Substitutions in a nanobody directed at a Chloroflexota cytochrome c

The starting design is a 115-residue nanobody modelled against cytochrome c from a Chloroflexota bacterium, with all three CDRs and part of its framework touching the target. The structures and binding outcomes described here all come from computational prediction, not measurement.

Target sequence: MRRLVFWLALLGIALAACATNNTNSLPTDYASLAPPPGILDSPDAIAQGRVLFLQDCAACHGVRGDGRGKMRATFGPPPANFTDPVLRVQRTPQYLFWRISEGGRVEPFRAQGSIMPAWKYQLSEAERWQLVAFLRTLAP

Starting nanobody sequence: QVQLQESGGGLVQAGGSLRLSCAVSGITVSRYFMYWYRQAPGKQRELVAIIFDGGVTSYADSAKGRFTISRDNTKNTVYLQMDNLKPEDTAVYYCNARFGRDNYWGQGTQVTVSS

Backbone model:
Amino acid sequence: MRRLVFWLALLGIALAACATNNTNSLPTDYASLAPPPGILDSPDAIAQGRVLFLQDCAACHGVRGDGRGKMRATFGPPPANFTDPVLRVQRTPQYLFWRISEGGRVEPFRAQGSIMPAWKYQLSEAERWQLVAFLRTLAP
Amino acid sequence: QVQLQESGGGLVQAGGSLRLSCAVSGITVSRYFMYWYRQAPGKQRELVAIIFDGGVTSYADSAKGRFTISRDNTKNTVYLQMDNLKPEDTAVYYCNARFGRDNYWGQGTQVTVSS
């Protein structure tokens, strides 16, 4: 009788598919965000996003956003290539905003050894959306 | 007033070591992204090493395995340990601190590596 109680307690384990691609890792809070109206196509936002990108991102991601910047980690995933049209389709504005905001400090990127900083402490919400607006232009 | 002051440069033989220091006042180094740049004569300034606010580091290929960036928060100081120095490492080395729109530079320290 006591062995049946232990066996039934183990049946309560939910079998969740924890291994998802990067798109499936997007938290609900970020997935439901709406960018400020018009910002993603605003020429001023794209221009400001380019300034921020060259200043803060290009050392790792490359001045062209191809993931081939001169700075790298000793270990961990390579910087994203924003010029790849296949990866652009998989990277929604909300996904990009999440990645900029939290960097490699959240799963699964922490476990992969990502060195990308969390930019939410350094850049305003508007500045992070300006970066997203610029990044969208890199793979027209 | 924010000040970044580099020291520890000088003349060294190839294969030798130097430790650069960047003493910082007016800001707290642990809150900033801290950078080492260098500029060789006739060349563009290049980024050598980064230490992020969380302590994670990144290096240029030319520095990987030979240079180590670190910081001492109690002394408010950032270091660049440079080992196995080569003549092509000869440059003025600059400390840089960034947080949002804040962008502070030191005056630079000369490193000269003789063959």

Numbering is sequential along each chain and follows no antibody scheme. In CDR3, binder R98 and R101 form salt bridges with target D56 and E127, while binder F99 and G100 meet target Q122. Binder F33, F52 and V56 cover a largely nonpolar patch formed by target I115, P117 and W119, and binder L47 and I50 rest on target M71. Each mutant is compared with the template, the best design up to that point.

The first mutant combines Y32I and F33N in CDR1 with D53N in CDR2. Y32 has no persistent contact, F33 lies against target P117, W119 and Q122, and D53 forms a salt bridge with target R105. Predicted affinity rises, and this mutant becomes the template. The pose shifts: I32 now touches target Q122, N33 hydrogen-bonds to Q122 through its backbone, and N53 hydrogen-bonds to target R105 and the A118 backbone. Binder S58, R98 and G100 also form new hydrogen bonds. This polar network may outweigh the lost aromatic packing and salt bridge, although no single substitution can be credited.

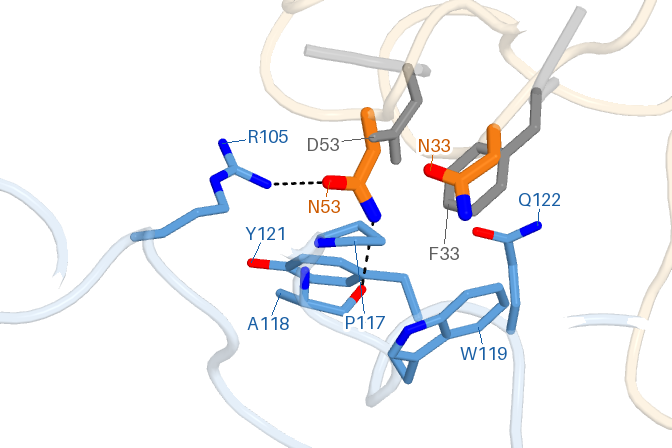
F33N and D53N beside target R105, P117, A118 and Q122, with old side chains gray, new ones orange and target residues blue. The close-ups each come from a single predicted structure, whose polar contacts are dashed; some don't hold up in repeat predictions, and the text doesn't count them.

N53P, G54A and Y59R come next, all in CDR2. N53 bonds to target R105 and A118, while G54 and Y59 only graze target R105 and M71, respectively. The mutant is a far poorer predicted binder, with no reliable pose. Proline cannot make the asparagine's hydrogen bonds and, together with loss of the glycine, may distort the loop.

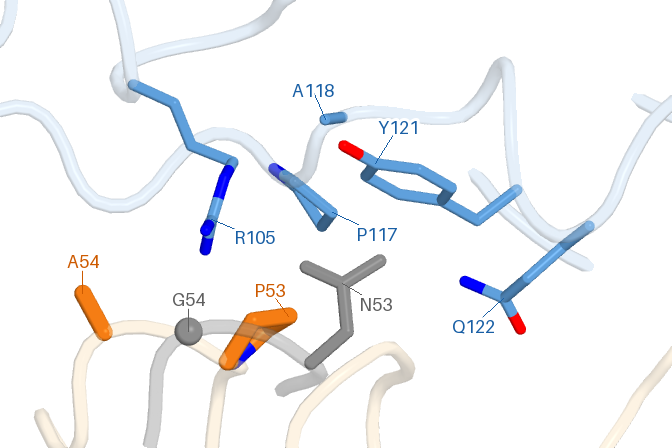
N53P and G54A near target R105, P117 and A118.

The combination N33Y, N53Y and R98S replaces the asparagines facing target P117, Q122, R105 and A118, along with the CDR3 arginine that engages target Q55, D56 and Q122. Predicted affinity falls steeply. The complex cannot be modelled with confidence, plausibly because serine gives up the salt bridge while the tyrosines add bulk.

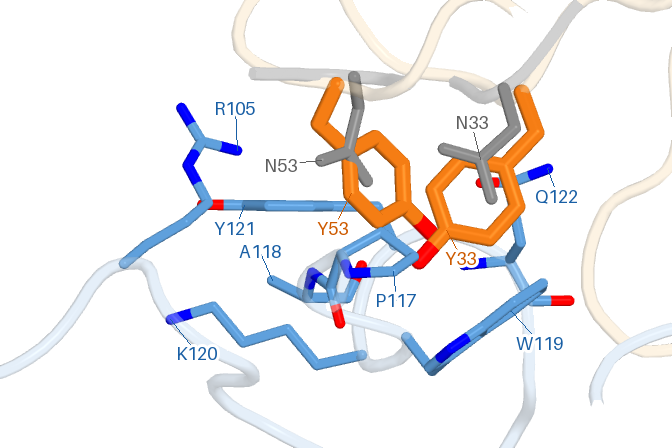
N33Y and N53Y overlaid on the template pose, near target R105, P117, W119 and Q122.

N33F, N53W and G54Y alter the same asparagines and the glycine beside target R105. This mutant underperforms badly in silico and has no dependable pose. Because the starting design accommodates F33, crowding by the adjacent CDR2 aromatics is the likelier explanation.

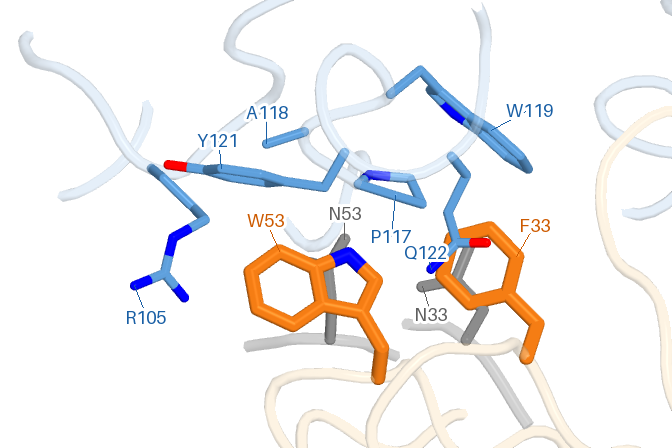
N33F and N53W near target R105, P117, A118 and W119.

In the R31V, G54Y and G100F mutant, the replaced R31 brushes target Y121 and Q122, G54 brushes target R105, and G100 uses its backbone to bond with target Q55 and Q122. The set is predicted to be highly damaging. No convincing pose emerges; rings in place of the glycines may keep the loops from approaching closely.

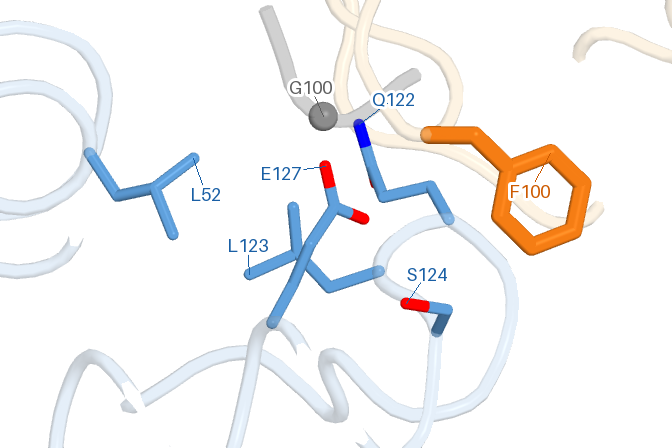
G100F among target L52, Q122, L123 and E127.

V56G removes a CDR2 side chain that rests on target I115. The mutant is predicted to bind more tightly and becomes the template. G56 scarcely reaches I115, binder N53 loses its hydrogen bond to target R105, and binder R101 loses contact with target Q48. These losses do not explain the gain, though glycine might let the loop adopt a less strained shape.

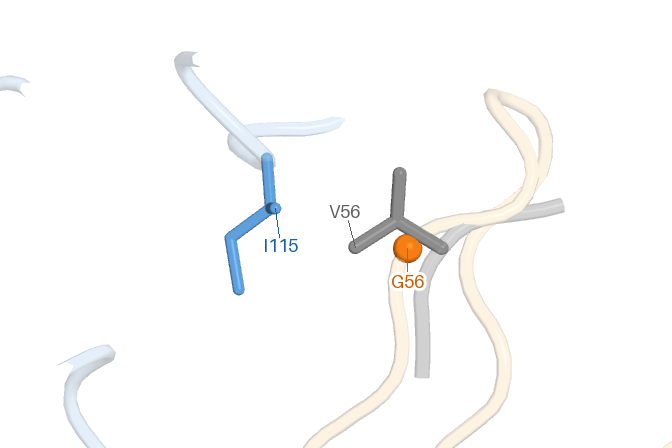
V56G beside target I115.

G55S, S58K and N103D are then introduced together. Binder G55 has no lasting contact, S58 hydrogen-bonds to the backbone of target M71, and N103 in CDR3 hydrogen-bonds to target Q55. Predicted binding is much weaker, and the pose is undefined. Lysine may be too long for the site at M71, or aspartate may be unwelcome on the helix carrying target D56.

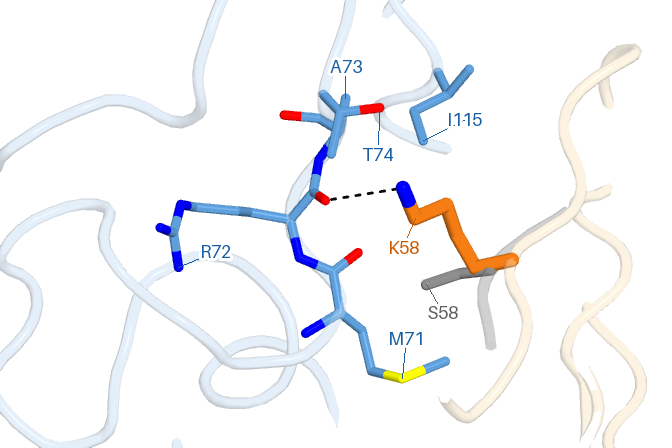
S58K near target M71, R72, A73 and T74.

N33R changes only the asparagine that touches target P117 and, in this template, bonds to target Q122 through both backbone and side chain. Predicted affinity falls sharply, leaving no trustworthy pose. Since phenylalanine fits here in the starting design, the difficulty is probably arginine's reach and charge in a confined, partly nonpolar site.

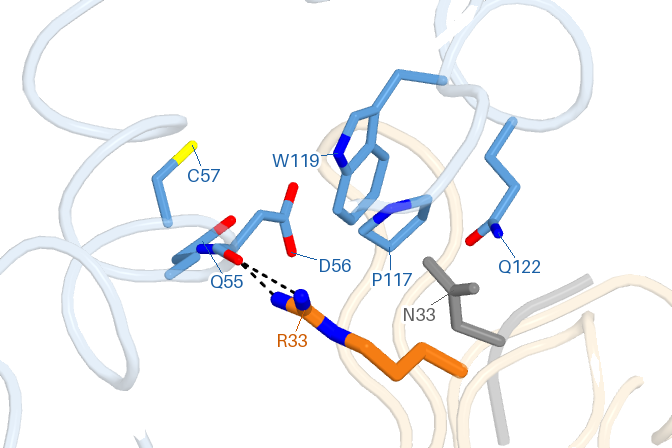
N33R near target D56, P117, W119 and Q122.

S58A deletes the hydroxyl from the serine that bonds to the target M71 backbone. It is predicted to be tolerated, with essentially no change in affinity, and the template keeps S58. Alanine packs against M71, while binder T57 and Y59 gain hydrogen bonds to target T74 and R72, respectively. These contacts may compensate for the lost bond.

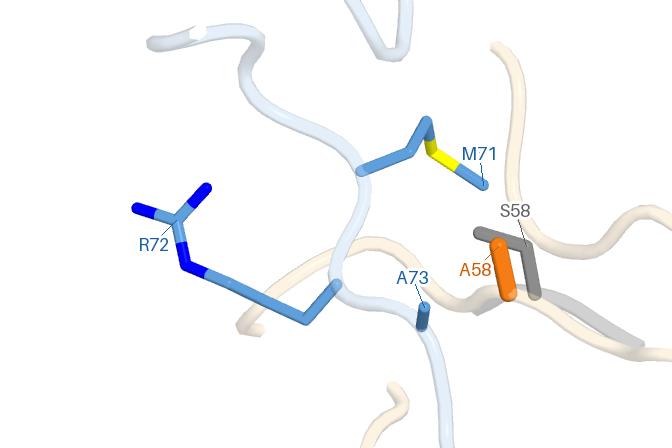
S58A beside target M71, R72 and A73.

Another mutant carries Y59R, G100R and N103I. Y59 lightly touches target M71, the G100 backbone bonds to target Q55 and Q122, and N103 bonds to Q55. It is predicted to bind far more weakly. R59 remains peripheral, and R100 keeps the backbone pairing with Q122 while extending over target L123, S124 and E127. However, neither R100 nor I103 hydrogen-bonds to Q55, and binder N33 loses its packing and side-chain bond with Q122. The added surface contact apparently cannot replace these interactions.

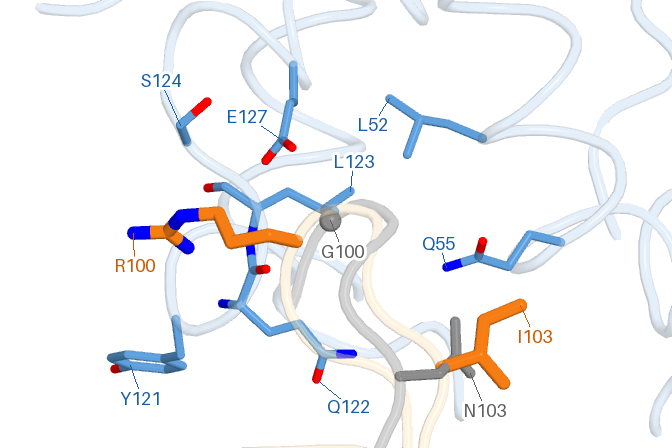
G100R and N103I near target Q55, Q122, L123 and E127.

F99K exchanges the CDR3 ring lying against target Q122 for a flexible, charged chain. The mutant is a poorer predicted binder. K99 still touches Q122, and binder R101 leaves target V51 to form a salt bridge with target E127 and a hydrogen bond with Q130. Binder N33 again loses its packing and side-chain bond with Q122, suggesting that the ring helps hold this glutamine in position.

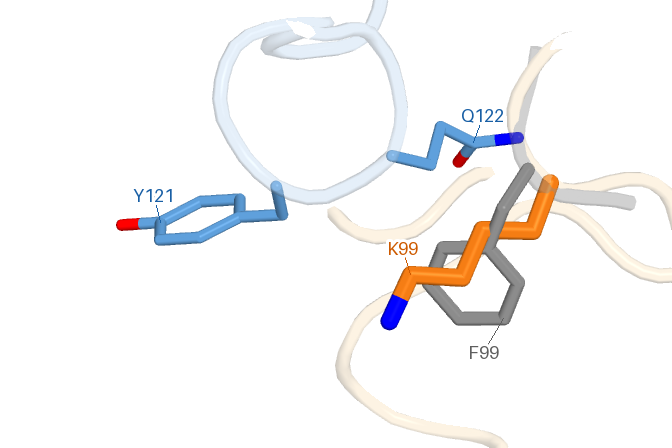
F99K beside target Y121 and Q122.

F52Q replaces the CDR2 phenylalanine that covers target I115 and P117. This substitution is predicted to be severely damaging. Glutamine touches the same residues, so the contacts alone do not account for the result. A polar amide is probably a poor substitute for a broad hydrophobic ring on this patch.

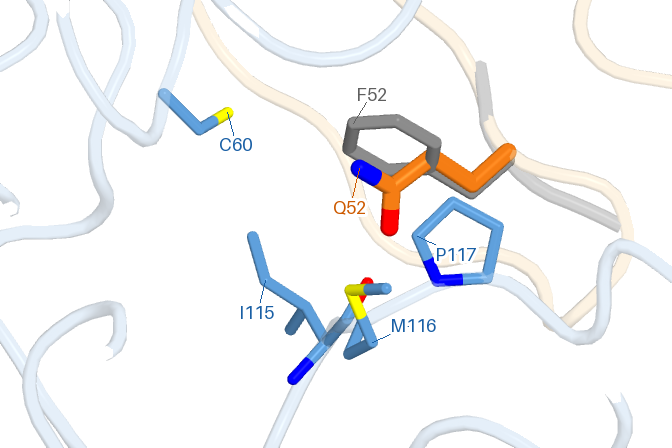
F52Q against target I115 and P117.

R98E reverses the charge of the residue that pairs with target D56, lies along target Q55 and hydrogen-bonds to Q55 and Q122. Predicted affinity falls drastically, and no credible pose is found. Glutamate would be expected to repel D56, and it cannot donate arginine's side-chain hydrogen bonds.

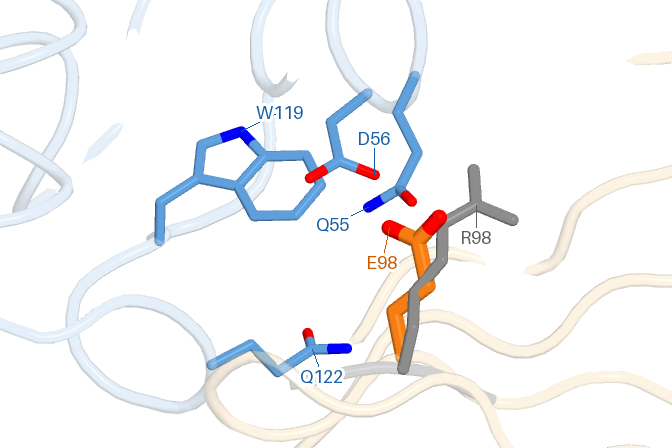
R98E overlaid on the template pose, near target Q55, D56, W119 and Q122.

N33D, G54M and S58R change residues that face target P117 and Q122, R105, and M71, respectively. The mutant underperforms by a wide margin in silico, and its placement is uncertain. Any of the three could be responsible: aspartate brings charge to position 33, and the others add long side chains where the template has small residues.

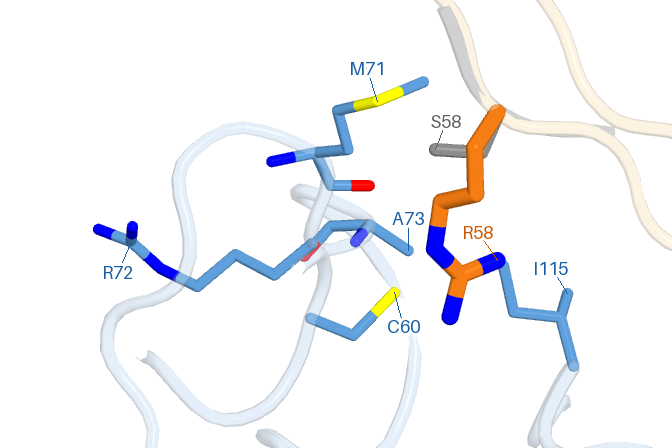
S58R overlaid on the template pose, near target M71, R72 and I115.

Y35N, F52M and Y59G remove three aromatic rings. Y35 in CDR1 skims target D56 and W119, F52 covers target I115 and P117, and Y59 skims target M71. The result is a much poorer predicted binder. N35 makes no sustained contact, while M52 and G59 keep their predecessors' partners. Farther away, binder G100 and N103 lose their bonds to target Q55, and binder R101 leaves target V51. The rings may support the shape of the binding surface, but their contributions cannot be separated.

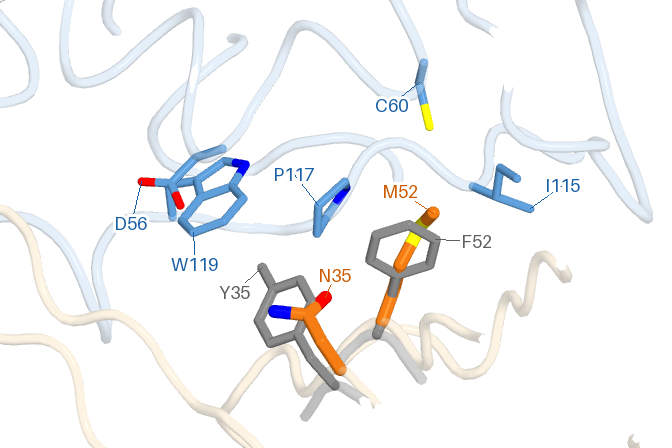
F52M and Y35N near target D56, I115, P117 and W119.

The best design overall carries Y32I, F33N, D53N and V56G. It has a confidently modelled interface and is predicted to bind far more tightly than the starting design.

Final nanobody sequence: QVQLQESGGGLVQAGGSLRLSCAVSGITVSRINMYWYRQAPGKQRELVAIIFNGGGTSYADSAKGRFTISRDNTKNTVYLQMDNLKPEDTAVYYCNARFGRDNYWGQGTQVTVSS

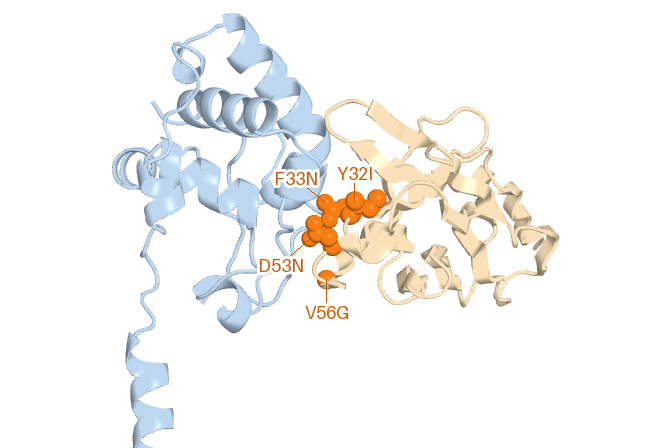
The whole final complex, with the target pale blue, the binder pale orange and side chains that differ from the start shown as orange spheres.

The predictions favor a binder that surrounds target Q122 and hydrogen-bonds to the helix bearing target Q55 and D56. On the binder, this calls for arginine at 98 opposite D56 and phenylalanine at 99 against Q122. Isoleucine at 32, neutral amides at 33, 53 and 103, and glycine at 100 complete this network, although their support comes mostly from combined substitutions. Target I115 and P117 favor a hydrophobic ring at binder position 52, and target M71 is covered by binder L47 and I50, with serine or alanine at 58. Glycine is preferred to valine at binder position 56.

The clearest changes to avoid in the binder are arginine at 33, a polar amide at 52, a negative charge at 98 and, less severely, lysine at 99. Combinations that enlarge residues 53, 54, 58 or 100 are also disfavored. Extra contacts around target E127 bring no net predicted benefit in the mutants that also loosen the hold on target Q122.